Scientist: An alanine sits in a loop between a helix and a strand on our target, an HMA domain-containing protein from the Terrabacteria group.

The target sequence is: MKRVYKLQNLGCANCAAKIENDIAQLAGVNSVRVNFMTQKLILDADQEVFASILEQAQTIAHKYEPDLLIIN

The starting binder, a nanobody, is: QVQLVESGGGVVQPGRSLRLSCAASGFTDDDKYMGWYRQAPGKQRELVASINIGSGITNYADSVKGRFTISRDNSKNTMYLQMNSLKPEDTAVYYCARRYRISEGTYEFGYYWGQGTQVTVSS

Structure prediction before any mutation:
């Protein structure tokens, strides 16, 4: 299952790269991109665990960018 | 040469348990992700449980939470799926999978698959 999310308050390109790398290590992720220039999270993950992966992705993002919002 | 060999399938009554094993060989330590998938007749293959064999982080499909447990023995390169309180809807061919990175510079992944082991839950 592939979804695209708009990001708010992603202010650091290095943070985007760290967030991307950490999300990629979650089990059930088929692909991930955190694009600083477009302010998008592109996530492809197994449908059965997608909600859990997205919740973990929010936790990961807040480790580097405490005010980051994943929209939609 | 990359190889995944499942074992432990069988025919059991509802409410009973089975333990599946996946012996892995020929892999480097670069990729840490392994998982159990299943395919029931007439359905698409679906994720059951996965584990990062480095961090120990696990994920489960909602349909198996609280009943199935994924684990590993890194000293033997073996992954397990403990399946408790089995139901007829758990009947499927179960596949072991190991993730690999398709290309450097992206986070896009493919999977190596075992041959599958049949689990049948019937009275």
């Amino acid at each position: 299952m592939k979804r695209v999310y708009k990001l708010q308050n992603l202010g650091c390109a290095n943070c985007a790269a760290k967030i991307e790398n950490d999300i990629a290590q979650l089990a059930g992720v088929n692909s991930v991109r955190v694009n600083f220039m477009t302010q998008k999270l592109i996530l492809d993950a197994d449908q059965e665990v997608f909600a859990s992966i997205l919740e973990q992705a929010q936790t990961i993002a807040h480790k580097y960018e405490p005010d980051l919002l994943i929209i939609n | 040469q990359v190889q995944l060999v499942e074992s432990g399938g069988g025919v059991v009554q509802p409410g009973r348990s089975l333990r599946l094993s996946c012996a892995a060989s020929g892999f480097t330590d670069d990729d840490k992700y392994m998982g159990w998938y299943r395919q029931a007749p007439g359905k698409q293959r679906e994720l059951v449980a996965s584990i990062n064999i480095g961090s120990g982080i696990t994920n489960y499909a909602d349909s198996v939470k609280g009943r199935f447990t994924i684990s590993r023995d890194n000293s033997k390169n073996t992954m397990y799926l403990q399946m408790n309180s089995l139901k007829p809807e758990d009947t499927a061919v179960y596949y072991c999978a190991r993730r690999y990175r398709i290309s450097e510079g992206t986070y896009e992944f493919g999977y190596y698959w075992g041959q599958g082991t049949q689990v049948t839950v019937s009275s």

How do they meet?

Colleague: That alanine is Ala27, numbering each chain sequentially. Binder Tyr33 rests against it, CDR2 binds nearby, CDR3 spans the helix and strand, and the framework meets another target loop. All structures and binding effects here are computed, not measured.

Scientist: Does changing binder tyrosine 33 to tryptophan, arginine 99 to leucine and phenylalanine 109 to methionine improve recognition?

Colleague: No, predicted recognition worsens, and no reliable pose emerges. Leucine cannot make Arg99's side-chain hydrogen bonds to the backbone of target Ala24 and Val29, though any of the changes could be responsible.

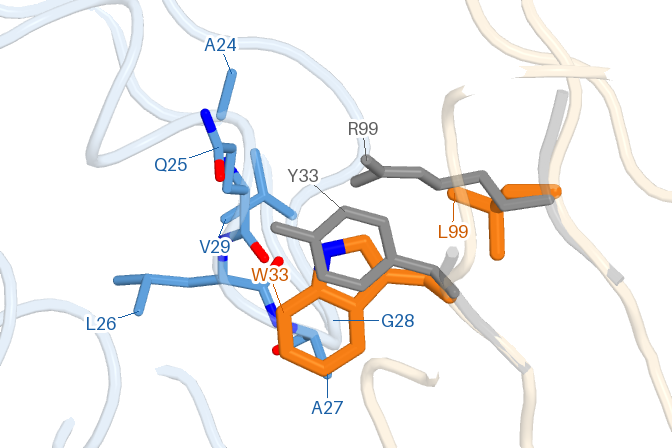
Tyrosine 33 to tryptophan and arginine 99 to leucine are overlaid on the earlier pose near target Ala24 through Val29, with old side chains gray, new ones orange and target residues blue. Each close-up shows one of several predicted models, with close polar atoms joined by dashes; the description keeps to bonds found in a majority of the models.

Scientist: Is binding preserved, improved or reduced with phenylalanine 109 to isoleucine?

Colleague: Reduced, in the prediction. In CDR3, Phe109 lies against target Ala24, Val29 and Asn30, pairing backbones with Asn30. The mutant's placement is uncertain, but isoleucine may cover that patch poorly.

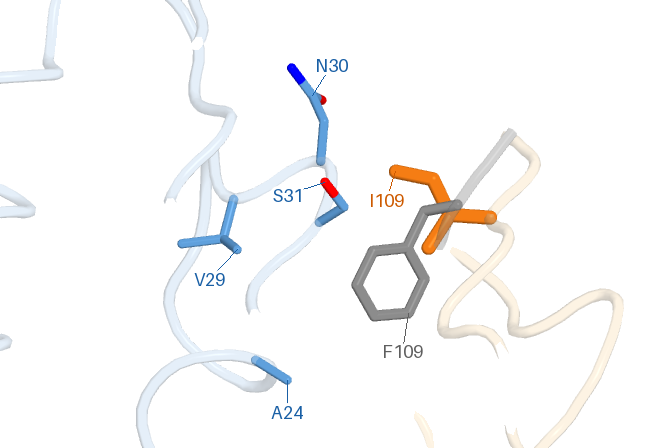
Phenylalanine 109 to isoleucine appears beside target Ala24, Val29 and Asn30.

Scientist: Do asparagine 52 to threonine, tyrosine 107 to isoleucine and phenylalanine 109 to tyrosine make a weaker binder?

Colleague: Yes, it is predicted to be weaker. Binder Asn52 normally hydrogen-bonds to target Gln25's backbone, while binder Tyr107 lies across target Glu20, Asn21, Ala24 and Val32. Without a dependable pose, I cannot say which contacts suffer.

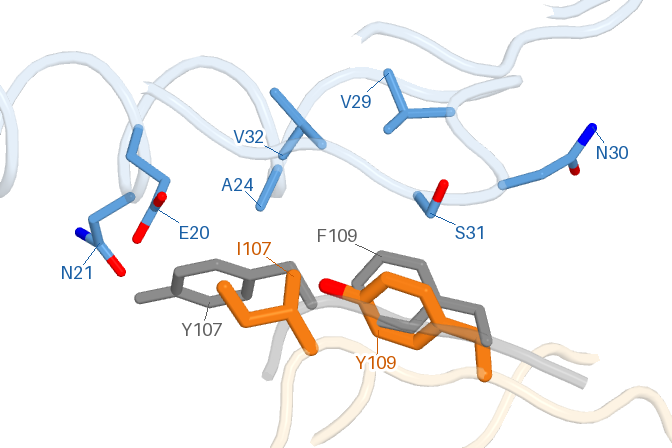
Tyrosine 107 to isoleucine and phenylalanine 109 to tyrosine are overlaid on the earlier pose near target Asn21, Ala24 and Asn30.

Scientist: What is the net effect of phenylalanine 109 to valine?

Colleague: A net loss in predicted binding, with no settled pose. Like isoleucine, valine is hydrophobic and branches near the backbone, suggesting that this patch needs the ring's reach or flat shape.

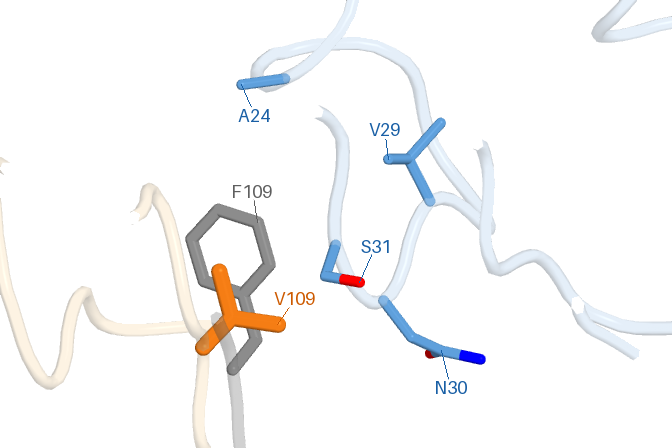
Phenylalanine 109 to valine appears beside target Ala24, Val29 and Asn30.

Scientist: Does glycine 110 to serine improve recognition?

Colleague: No, predicted recognition is essentially unaffected. Neither CDR3 residue steadily touches the target. Binder Asn59 loses its hydrogen bond to target Ser52, at little apparent cost. Glycine stays.

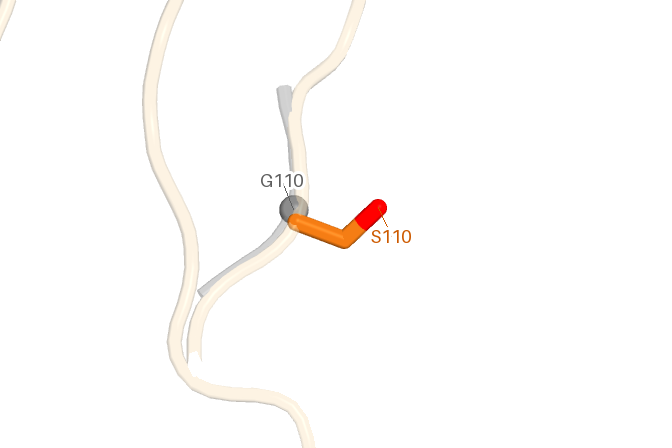
Glycine 110 to serine is shown, with no target residue close enough to draw.

Scientist: How does binding fare with tyrosine 33 to histidine, phenylalanine 109 to asparagine and tyrosine 111 to glutamine?

Colleague: Predicted binding is reduced, and the pose is unclear. Polar asparagine may suit Phe109's largely nonpolar patch poorly, and binder Tyr111's hydrogen bond to target Asn30 is also at risk.

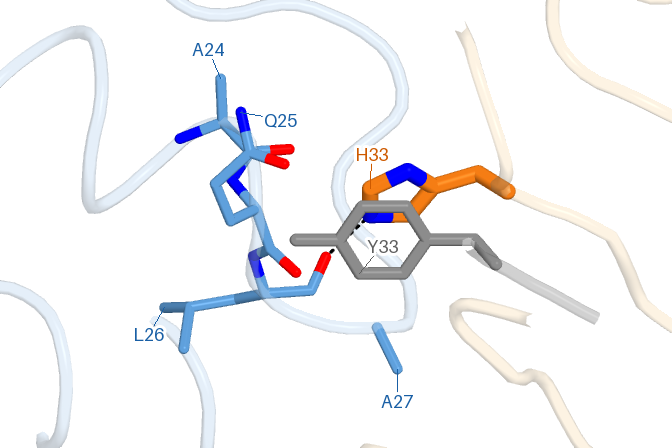
Tyrosine 33 to histidine appears beside target Ala24 through Ala27.

Scientist: Is the binder weaker with tyrosine 33 to valine, glycine 54 to aspartate and isoleucine 57 to leucine?

Colleague: Not weaker; predicted to be far stronger, in fact. This mutant becomes the current lead. Val33, in CDR1, keeps the contact with target Ala27. In CDR2, Asp54 has no steady partner, while Leu57 grazes target Leu26, Ala27 and Gln56, where isoleucine grazed only Gln56.

Elsewhere, binder Tyr37 gains packing against target Asp46, binder Leu47 a backbone hydrogen bond to target Glu48, and binder Glu108 contact with target Ser31. The smaller valine might let the surfaces settle closer, but no single change can take the credit.

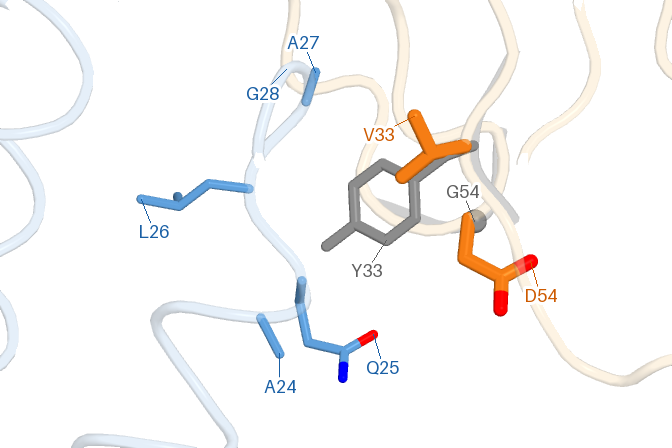
Tyrosine 33 to valine and glycine 54 to aspartate appear with target Ala24 through Gly28.

Scientist: What is the net effect of valine 33 to tyrosine, leucine 57 to isoleucine and glutamate 104 to tyrosine?

Colleague: A large predicted loss against the current lead, with no trustworthy pose. Binder Glu104 has no steady target contact, so I suspect the reversions near target Ala27, though the new Tyr104 could contribute.

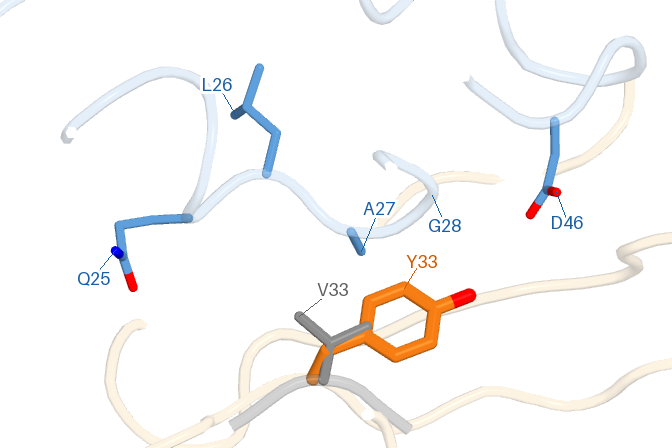
Valine 33 to tyrosine appears beside target Ala27, Gly28 and Asp46.

Scientist: Do arginine 99 to asparagine, tyrosine 107 to asparagine and glutamate 108 to glutamine improve recognition?

Colleague: No, modelled recognition worsens greatly, and the binder cannot be placed reliably. The short asparagines may fail to reach the target backbone that Arg99 binds, or to cover the surface beneath Tyr107.

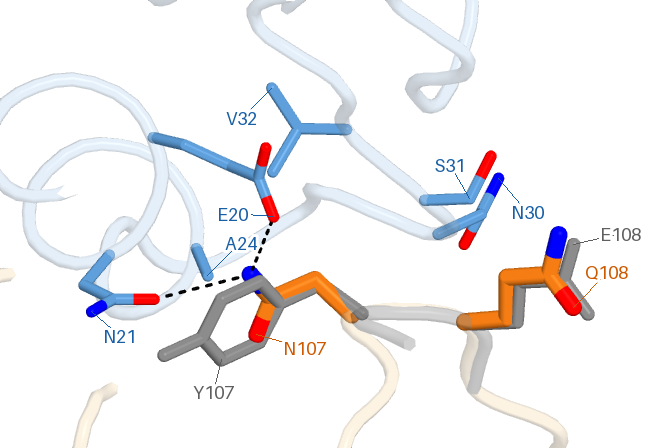
Tyrosine 107 to asparagine and glutamate 108 to glutamine appear beside target Asn21, Ser31 and Val32.

Scientist: Is binding preserved, improved or reduced with glycine 105 to tyrosine?

Colleague: Preserved, as computed. This CDR3 position makes no lasting target contact with or without the ring, and the change is not kept.

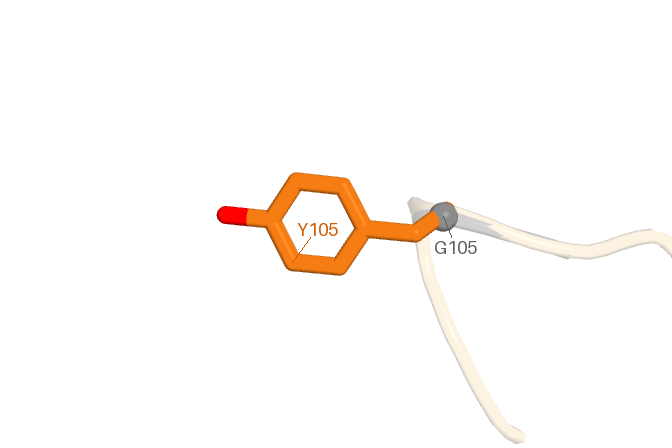
Glycine 105 to tyrosine is shown, with no target residue nearby.

Scientist: Might valine 33 to phenylalanine, asparagine 52 to serine and phenylalanine 109 to threonine weaken the binder?

Colleague: Yes, it is expected to be far weaker. Its pose is unresolved, but added bulk could crowd target Ala27, while threonine could leave target Ala24 and Val29 poorly covered.

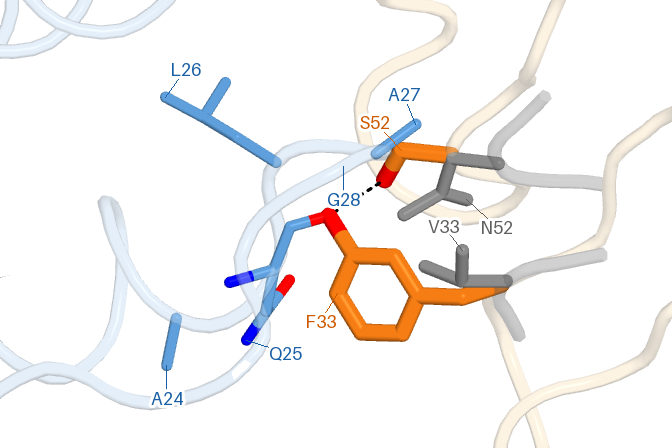
Valine 33 to phenylalanine and asparagine 52 to serine appear beside target Ala24 through Gly28.

Scientist: What is the net effect of threonine 58 to alanine?

Colleague: A net gain in predicted binding, making this the current lead. Neither residue at this CDR2 position steadily touches the target, so the contacts do not explain the gain.

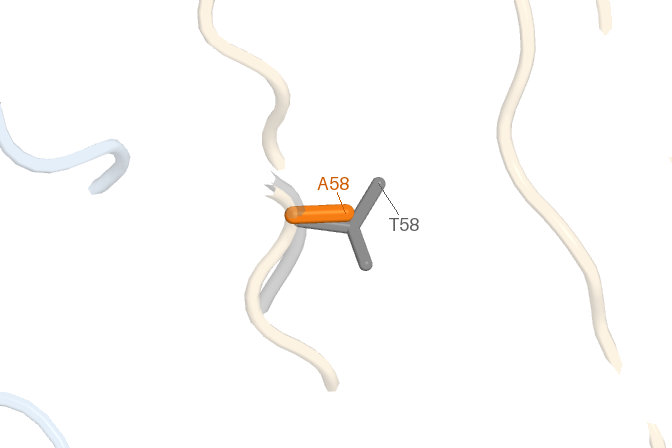
Threonine 58 to alanine is shown, with no target residue nearby.

Scientist: Is recognition improved by asparagine 52 to glycine, arginine 99 to asparagine and phenylalanine 109 to tyrosine?

Colleague: No, predicted recognition is much worse, with no convincing pose. Side chains that hydrogen-bond to the target backbone are removed or shortened, and the binder's ring gains a hydroxyl that may be awkward to bury. These effects cannot be separated.

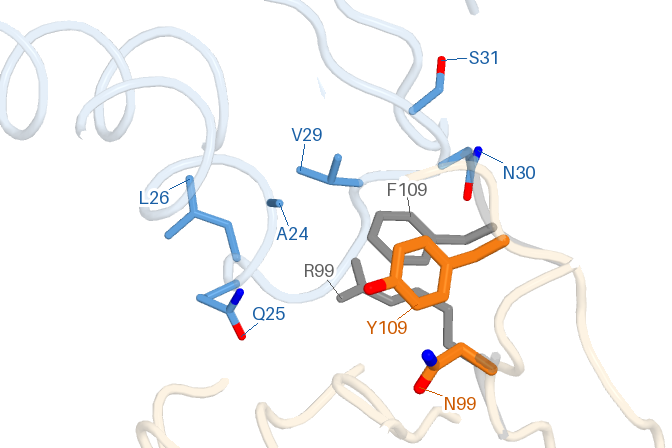
Phenylalanine 109 to tyrosine and arginine 99 to asparagine are overlaid on the earlier pose near target Ala24, Val29 and Asn30.

Scientist: What happens to binding with valine 33 to tryptophan, arginine 99 to threonine and glutamate 108 to methionine?

Colleague: It is sharply reduced in the prediction, and the placement is doubtful. Tryptophan may crowd target Ala27, threonine lacks arginine's reach and charge, and methionine may alter the contact with target Ser31.

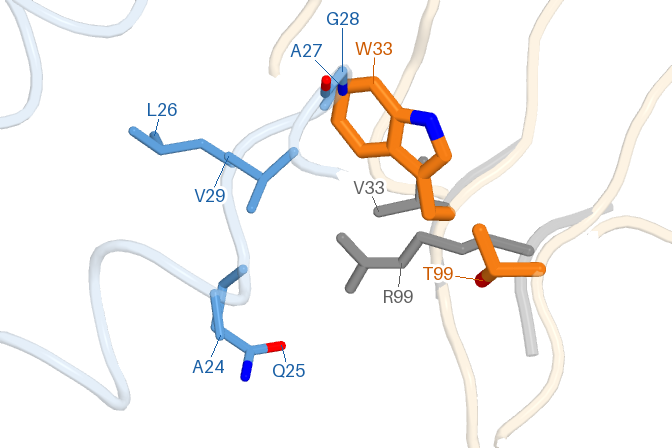
Valine 33 to tryptophan and arginine 99 to threonine are overlaid on the earlier pose near target Ala24 through Val29.

Scientist: Does asparagine 52 to serine alone make a weaker binder?

Colleague: Yes, weaker as modelled. Serine keeps the hydrogen bond to target Gln25's backbone, and binder Arg99 even gains one to target Leu26's backbone. The contacts leave this loss unexplained.

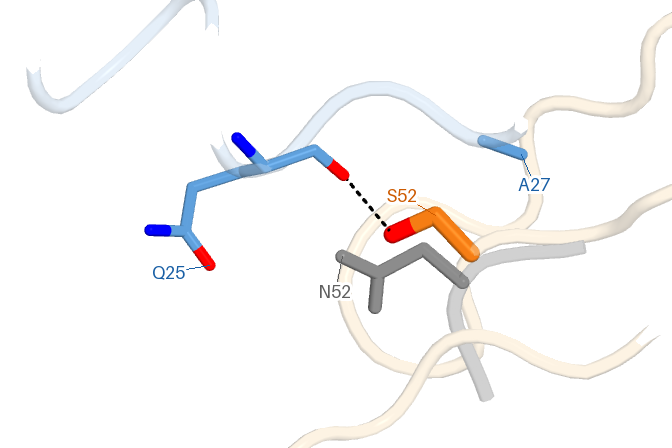
Asparagine 52 to serine appears beside target Gln25 and Ala27.

Scientist: What is the net effect of tyrosine 107 to lysine?

Colleague: A net loss in computed binding. Lysine touches the same residues, keeping the hydrogen bond to target Asn21 and the backbone pairing with target Val32. A rigid ring may fill this surface better than a flexible chain, even one whose charge complements target Glu20.

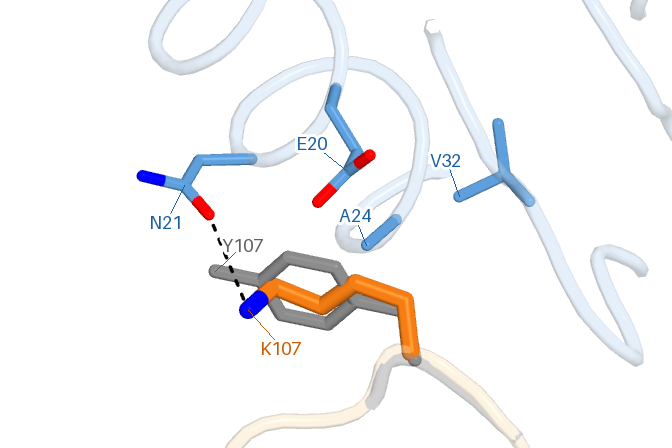
Tyrosine 107 to lysine appears beside target Glu20, Asn21, Ala24 and Val32.

Scientist: Which design is best overall?

Colleague: The one carrying tyrosine 33 to valine, glycine 54 to aspartate, isoleucine 57 to leucine and threonine 58 to alanine. It is predicted to bind far better than the start, with a confidently modelled interface.

Its sequence is: QVQLVESGGGVVQPGRSLRLSCAASGFTDDDKVMGWYRQAPGKQRELVASINIDSGLANYADSVKGRFTISRDNSKNTMYLQMNSLKPEDTAVYYCARRYRISEGTYEFGYYWGQGTQVTVSS

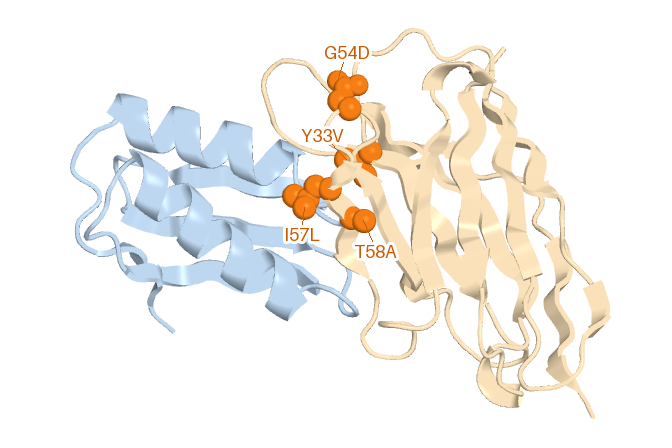
The final complex shows the target in pale blue, the binder in pale orange and the changed side chains as orange spheres.

Scientist: What does this target want from a binder?

Colleague: The predictions favor aromatic rings at binder Tyr107 and Phe109, covering the surface around target Ala24 while their backbones pair with the target strand. They also favor Asn52 over serine for bonding to the target backbone. Single changes support these preferences.

Evidence for the binder's long, hydrogen-bond-donating Arg99 and small, nonpolar Val33 comes only from combined changes. The favored design also keeps Asp54, Leu57 and Ala58, hydrogen bonds from Asn59 and Tyr111, and framework Tyr37 and Leu47 against the target's Asp46 loop.

The predictions argue against trading away the rings at binder positions 107 and 109 and, less certainly, against shortening Arg99 or restoring bulk opposite target Ala27.